Biochemist: An isoleucine stands out at this site, set in a strand just ahead of two arginines. It belongs to a VWFC domain-containing protein from Steinernema.

Target: MNVLIPLFFAVLVSAQAERSYLPGSWSAWTNVCTDVCGLCGTTVRIRRCLAGTCVGDVREDTKERCGPELCPFPRRTCCGSAKPGREGKHIVCVEPANA

Starting antibody Fv: VH: EVQLQESGPSLVKPSQTLSLTCSVTGDSITRGKWSWIRKFPGNKLEYMGYISPDGDTYYHPSLKSRISITRDTSKNQHYLQLSSVTTEDTATYYCANLDKDYWGEGTLVTVSA VL: DIVLTQSPATLSVTPGDSVSLSCRASQSVDLLLHWYQQKSHESPRLLIKYVFILESGIPSRFSGSGSGTDFTLSINSVETEDFGMYFCQQGHGTTLTFGGGTKLEIK

Co-folded model of the target and the binder:
Amino acid sequence: MNVLIPLFFAVLVSAQAERSYLPGSWSAWTNVCTDVCGLCGTTVRIRRCLAGTCVGDVREDTKERCGPELCPFPRRTCCGSAKPGREGKHIVCVEPANA
Amino acid sequence: EVQLQESGPSLVKPSQTLSLTCSVTGDSITRGKWSWIRKFPGNKLEYMGYISPDGDTYYHPSLKSRISITRDTSKNQHYLQLSSVTTEDTATYYCANLDKDYWGEGTLVTVSA
Amino acid sequence: DIVLTQSPATLSVTPGDSVSLSCRASQSVDLLLHWYQQKSHESPRLLIKYVFILESGIPSRFSGSGSGTDFTLSINSVETEDFGMYFCQQGHGTTLTFGGGTKLEIK
């Protein structure tokens, strides 16, 4: 009796594999923030080819802001339009509401 | 193609102010951080500071009372001023944008009586 | 400031040799560790960013490894064009700092 894998599951698995591991064997993506404070950085994600010939980039620059901790003196406290703001009990750099 | 070029005097007397200009072509200084870095005799590199897109500055604490980085966006130039120089400020001075790996050619400034 | 200690200070090799240059940080710099090359009478040039990401146009004989505080730049089969100074640079601390450099010279 033929084992039928649902077409929906096969499509999802193929899309995820195509994004992550085809045609070589990629590591998982690792996120790196380009600056550690002030919301001055953006997230870069990087990966390595572990085996075979990998198609795709080792690096992807995102637009996701990161590093929200306040910068210590003598650096500017927050970059750009970001300002000190509350996140729970902590003060971090946040974008203004209409930014 | 992006080019950075330092200009200014190559000889400065002690106690005077060292003033350098970085002229940038091929990209706008209103984007990214624009930095000054110097290389001392003996190949030691020191990051001096930057000016950011909104005009704010960062200065290394060891230089903070003596350094000023400014810009003229209409000329696409940024400037270094270092006051009260001594012979220990003798170095090759570079302007740079480290995020883009843009570097000027460097200019040797000698501080001597 | 975060201190970057590079060793050896000078490395004398014959073209074709494989070499490793060390950079050790006084505290963790995460993956914010980069490698520059500076040849005589030239400006610094970025080789590797984020420990192991090879910049465009840099030959594949260059590679980087490490994490946290201990980092290595490796050159497989050194070519004559590779001789010069190599600096590590960190962007994790409050002030960007450079290592003292390793001079790669012909034996």

Structural biologist: Structures and binding outcomes alike are computer predictions, not measurements. Numbering is sequential along each chain. Antibody residues carry HC or LC, and the rest are the target's. The template is the best design so far.

Biochemist: Is the HC Ser52→Asp mutant predicted to bind more strongly or more weakly?

Structural biologist: More weakly. This CDR-H2 serine has no steady target contact, yet aspartate leaves the model without a reliable pose. The contacts don't explain why.

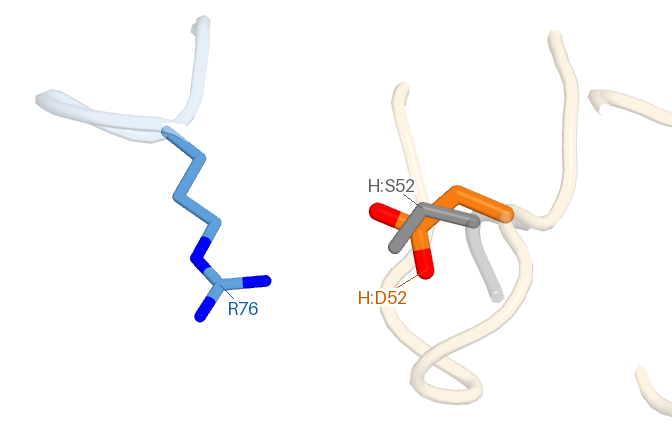
HC Ser52→Asp near Arg76, with the old side chain gray, the new one orange and target residues blue. Only one of the repeated predictions is pictured each time, with dashes for its possible hydrogen bonds; the description keeps to bonds found in a majority of the models.

Biochemist: Is HC Asp56→Ser expected to enhance or reduce affinity?

Structural biologist: Neither, so the template stays. The aspartate lies against Arg76 and forms a salt bridge, while serine only grazes it. That bridge seems dispensable, perhaps because HC Asp54 also pairs with Arg76.

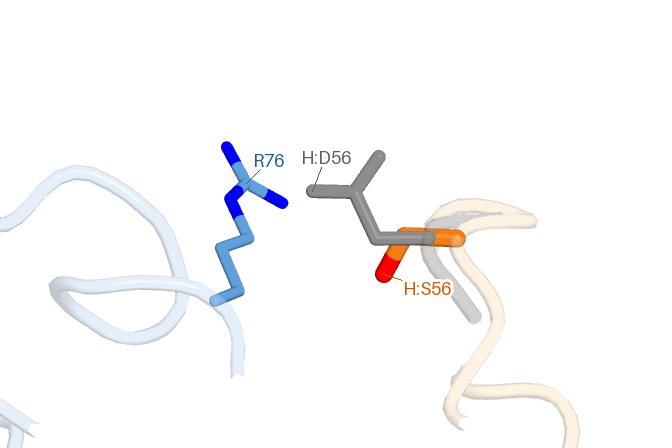
HC Asp56→Ser beside Arg76.

Biochemist: Does LC Phe52→Tyr/Ile53→Trp tighten or loosen binding?

Structural biologist: It loosens it greatly, by the look of the prediction. In CDR-L2, the phenylalanine covers Ile46 and Arg48, and the isoleucine meets Ile46, Val58 and Arg59. The mutant has no dependable pose. Tryptophan may be too bulky, but both residues change together.

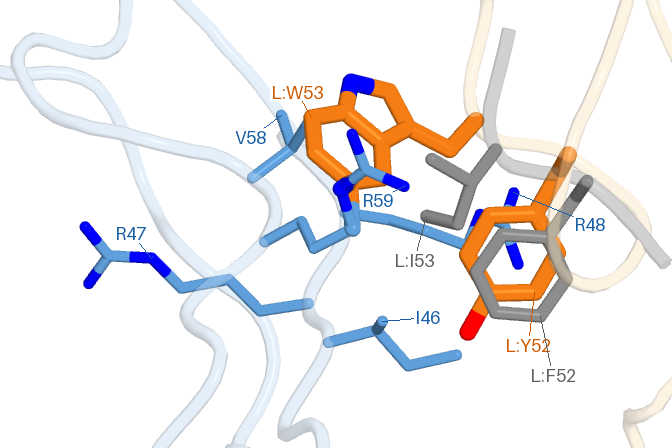
LC Phe52→Tyr/Ile53→Trp with Ile46, Arg48, Val58 and Arg59.

Biochemist: Stronger or weaker for LC His92→Tyr?

Structural biologist: Stronger in the model, and this becomes the template. Both CDR-L3 rings rest on Val36, but the larger, less polar tyrosine probably suits a valine better. LC Thr94 also gains contact with Arg75.

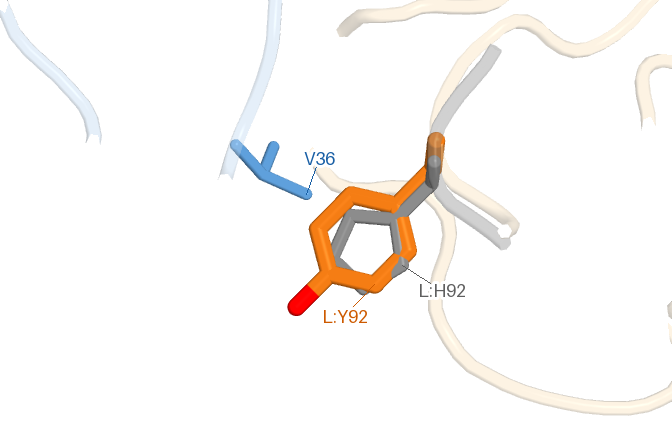
LC His92→Tyr beside Val36.

Biochemist: Should LC Lys49→Ser raise or lower affinity?

Structural biologist: It is expected to lower it. Lysine and serine both merely brush Arg59, so contacts offer no explanation. This framework lysine might support the neighboring CDR-L2.

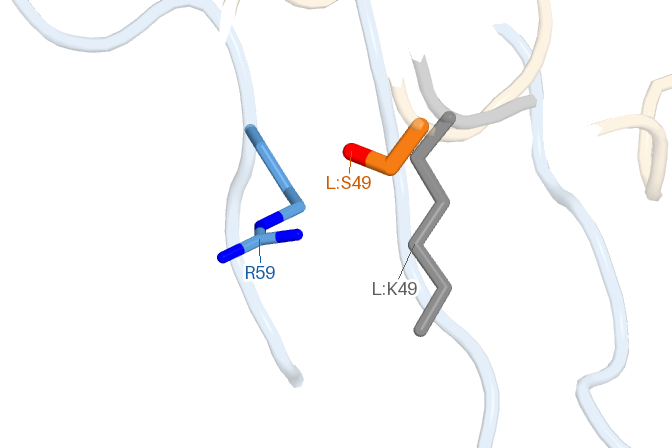
LC Lys49→Ser near Arg59.

Biochemist: Is binding tighter or looser with HC Asp54→Ser/LC Tyr92→Ile?

Structural biologist: Far looser, as modelled. In this template the aspartate only skims Arg76 and Gly80, while the tyrosine sits on Val36. No convincing pose emerges, and losing the charge, the ring or both could be responsible.

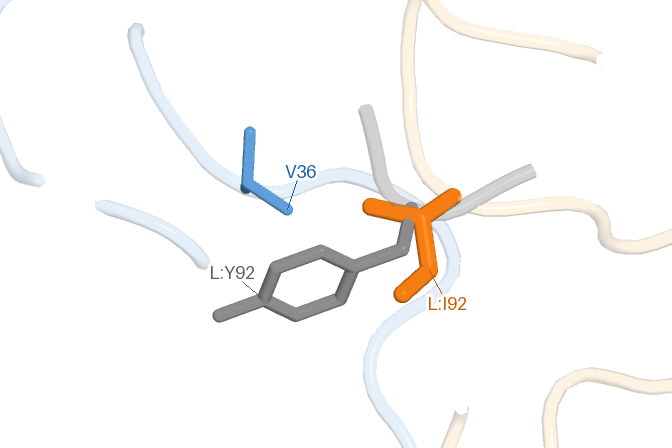
LC Tyr92→Ile beside Val36.

Biochemist: Which word fits HC Tyr50→Gly, stronger or weaker?

Structural biologist: Weaker, by a large predicted margin. The tyrosine hardly reaches Arg75, yet without it the pose becomes uncertain. I suspect the ring braces the surrounding loops, where glycine would leave a gap.

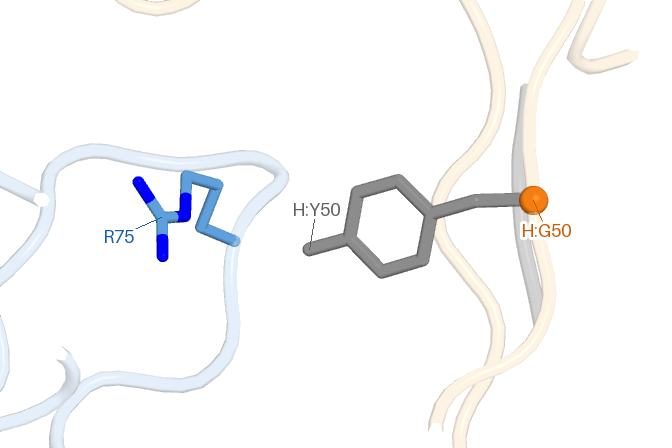
HC Tyr50→Gly near Arg75, overlaid on the template's pose.

Biochemist: Is HC Asp56→Thr/LC Leu32→Met enhancing or reducing?

Structural biologist: Expected to be sharply reducing. The template has a salt bridge to Arg76 and a CDR-L1 leucine against Val32, and the mutant cannot be placed reliably. Since serine is tolerated at HC 56, flexible methionine is a suspect, though branched threonine could behave differently from serine.

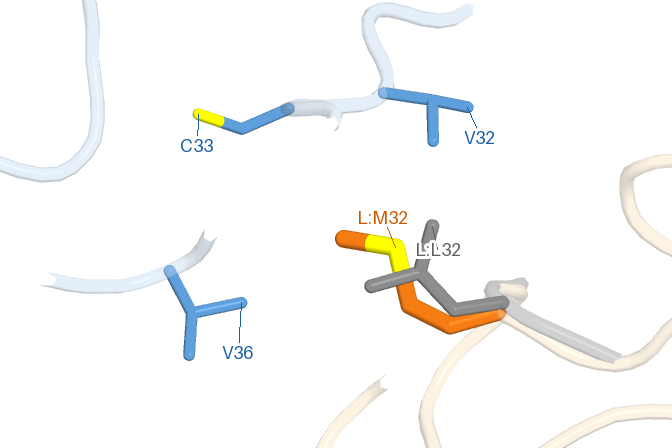
LC Leu32→Met with Val32, Cys33 and Val36, overlaid on the template's pose.

Biochemist: Does LC Tyr50→Gly/Tyr92→Phe tighten or loosen the hold?

Structural biologist: The model has it much loosened. LC Tyr50 spans Val32 and Ile46, and LC Tyr92 covers Val36. The mutant finds no settled pose. Removing a whole ring from that hydrophobic patch probably costs more than removing a hydroxyl, but neither replacement is isolated.

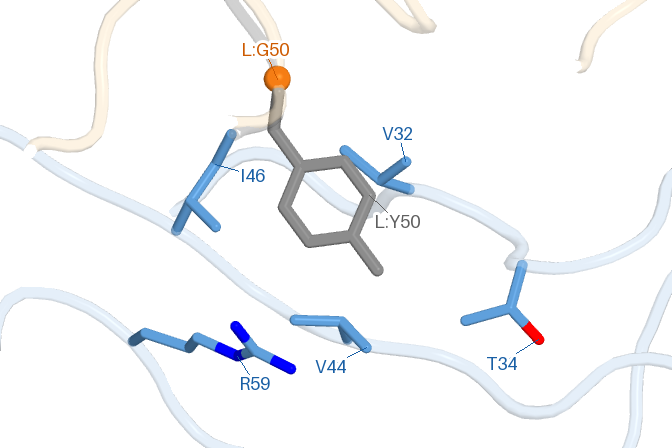
LC Tyr50→Gly with Val32, Val44 and Ile46, overlaid on the template's pose.

Biochemist: Stronger or weaker for HC Asp54→Glu/LC Phe52→Tyr?

Structural biologist: Predicted stronger, and both carry forward. The longer glutamate settles against Gly80, which aspartate only skims. Tyrosine keeps the ring on Ile46 and Arg48 and adds a hydroxyl suited to polar surroundings. Either could supply the gain. It also makes tryptophan the likelier problem in the earlier CDR-L2 pair.

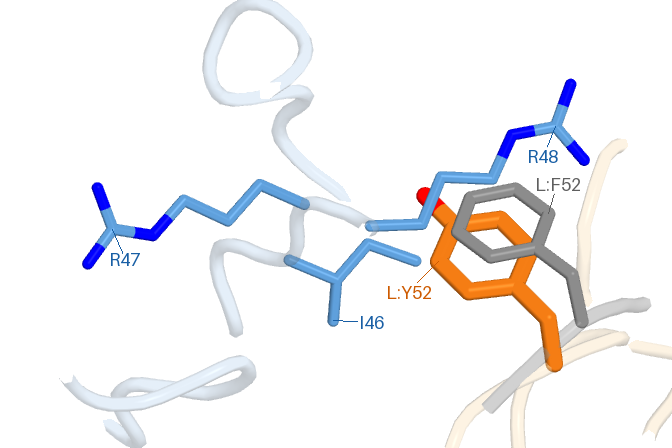
LC Phe52→Tyr with Ile46, Arg47 and Arg48.

Biochemist: What is expected of affinity with LC Leu31→Tyr/Tyr52→Asp?

Structural biologist: A steep reduction. The leucine's fit on Val32 and the ring's on Ile46 and Arg48 give way to an uncertain pose. Aspartate might complement an arginine but is a poor cover for isoleucine, and tyrosine may crowd Val32.

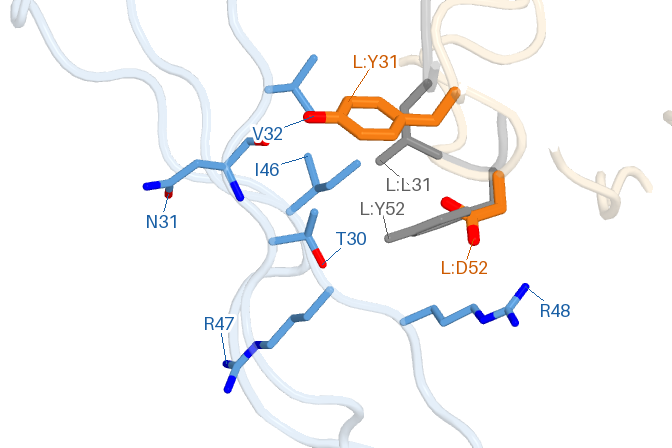
LC Leu31→Tyr/Tyr52→Asp with Val32, Ile46 and Arg48, overlaid on the template's pose.

Biochemist: Tighter or looser with HC Lys33→Tyr/LC Tyr52→Phe?

Structural biologist: Much looser in the prediction, with no trustworthy pose. The CDR-H1 lysine bridges to Asp35, despite the like charge of Arg75 nearby. Phenylalanine fits against Ile46 and Arg48 in earlier templates, so I lean toward the lost salt bridge as the cause.

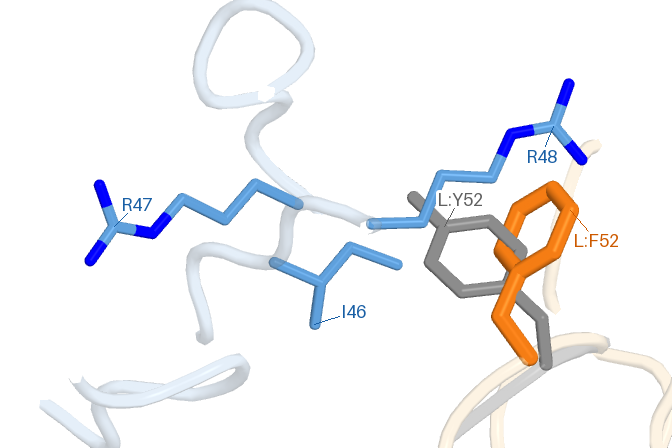
LC Tyr52→Phe with Ile46, Arg47 and Arg48, overlaid on the template's pose.

Biochemist: Does LC Tyr52→Trp/Glu55→His bind more strongly or more weakly?

Structural biologist: Neither; it is predicted about equal, and the template stays. Tryptophan still covers Ile46 and Arg48, while histidine gives up the salt bridge to Arg59 and makes no lasting contact. Both may be tolerated, or a gain may offset a loss.

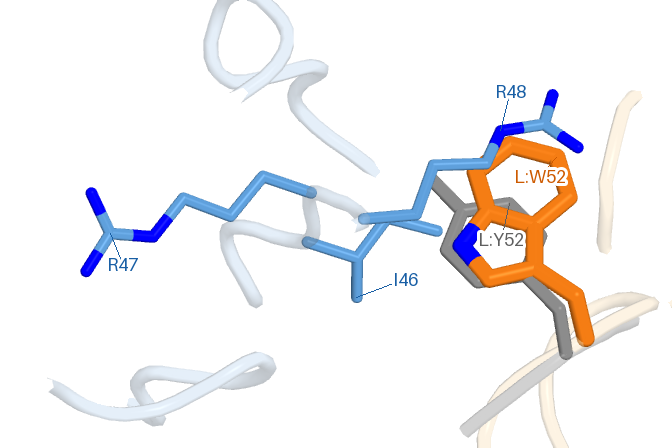
LC Tyr52→Trp with Ile46, Arg47 and Arg48.

Biochemist: Would LC Thr94→Lys enhance or reduce affinity?

Structural biologist: A large reduction is expected. Threonine nestles against Arg75, and lysine leaves the pose unresolved. A long, positive side chain there plausibly repels the arginine.

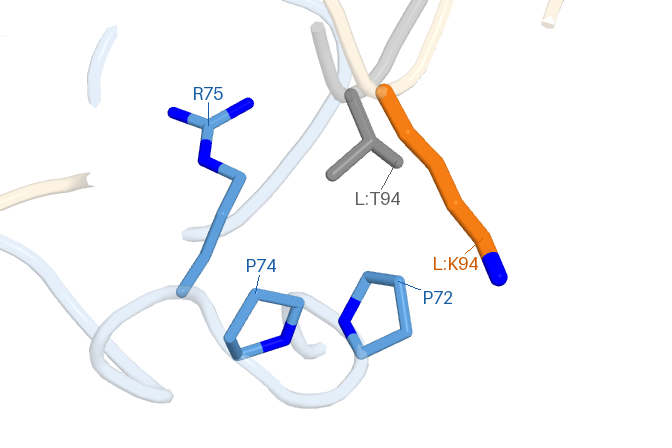
LC Thr94→Lys with Pro72, Pro74 and Arg75.

Biochemist: Does LC Tyr52→Ser tighten or loosen binding?

Structural biologist: It loosens it, going by the model. Serine keeps neither contact with Ile46 and Arg48. Phenylalanine, tyrosine and tryptophan can all make them, which suggests that a broad aromatic face is what matters.

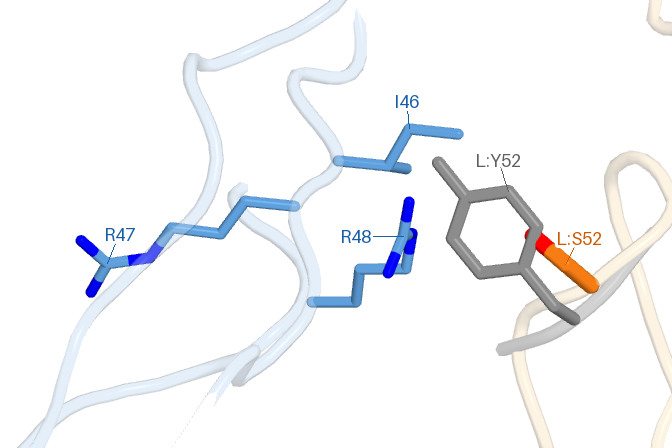
LC Tyr52→Ser with Ile46, Arg47 and Arg48.

Biochemist: Stronger or weaker for HC Tyr58→Leu/LC Ile53→Val?

Structural biologist: Stronger, as computed, giving a new template. Leucine retains the tyrosine's contacts with Pro74 and Arg75. Valine keeps Ile46 and Arg59 but no longer reaches Val58. Smaller hydrophobic residues may seat more easily, though the contacts don't show which replacement helps.

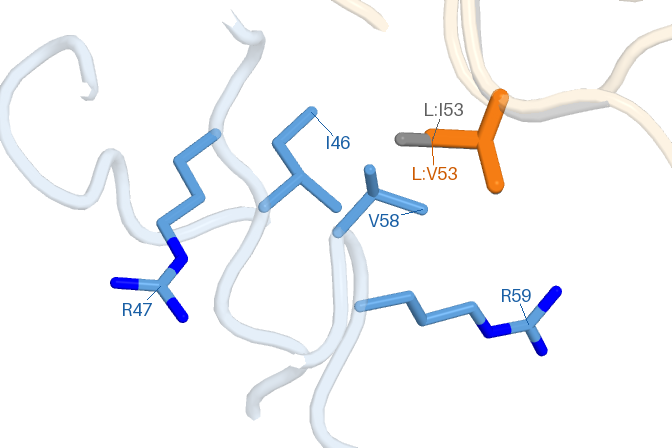
LC Ile53→Val with Ile46, Val58 and Arg59.

Biochemist: Is LC Leu31→Asp/Tyr52→Phe likely to raise or lower affinity?

Structural biologist: It is expected to lower it greatly. The leucine lies on Val32, and the tyrosine now spans Ile46, Arg47 and Arg48. The mutant has no credible pose. A charge against valine seems the likelier fault, although the hydroxyl is lost too.

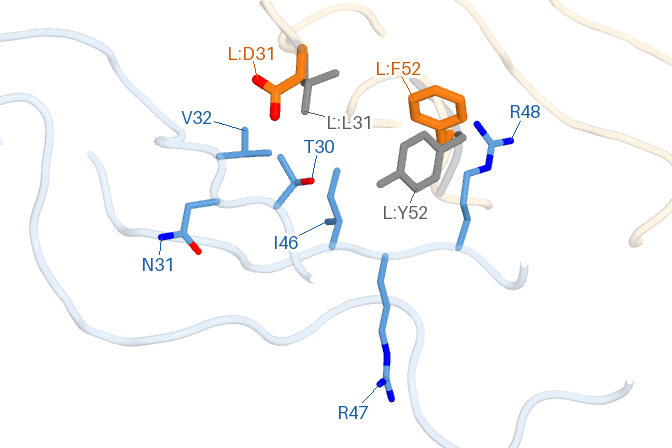
LC Leu31→Asp/Tyr52→Phe with Val32, Ile46, Arg47 and Arg48, overlaid on the template's pose.

Biochemist: Which design is best overall?

Structural biologist: The one with HC Asp54→Glu/Tyr58→Leu and LC Phe52→Tyr/Ile53→Val/His92→Tyr. It has a confidently modelled interface and far better predicted binding than the start.

Its sequence: VH: EVQLQESGPSLVKPSQTLSLTCSVTGDSITRGKWSWIRKFPGNKLEYMGYISPEGDTLYHPSLKSRISITRDTSKNQHYLQLSSVTTEDTATYYCANLDKDYWGEGTLVTVSA VL: DIVLTQSPATLSVTPGDSVSLSCRASQSVDLLLHWYQQKSHESPRLLIKYVYVLESGIPSRFSGSGSGTDFTLSINSVETEDFGMYFCQQGYGTTLTFGGGTKLEIK

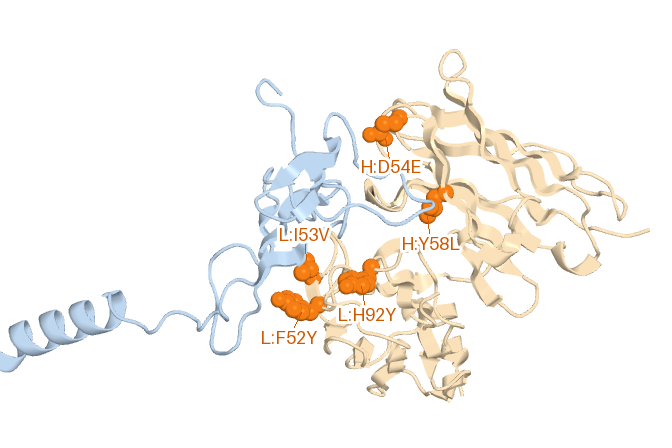
The whole final complex, with the target pale blue, the antibody pale orange and side chains that differ from the start as orange spheres.

Biochemist: What does this target want from a binder?

Structural biologist: The predictions favor hydrophobic cover from the light chain: leucines at LC 31 and 32 on Val32, LC Tyr50 across Val32, Val44 and Ile46, and LC Tyr92 on Val36. They also favor an aromatic at LC 52 over Ile46 and Arg48, with a compact valine at LC 53.

Around the charged loops, the favored design pairs HC Lys33 with Asp35, lays HC Glu54 against Arg76 with a hydrogen bond to the Gly80 backbone, and sets HC Leu58 on Pro74 and Arg75. The salt bridges from HC Asp56 and LC Glu55 look more negotiable.

Single replacements argue against lysine at LC 94, serine at LC 52 and aspartate at HC 52, and for keeping HC Tyr50 and LC Lys49 despite their scant contact. Bulk at LC 53 and charge facing Val32 also look unfavorable, though that evidence comes only from paired replacements.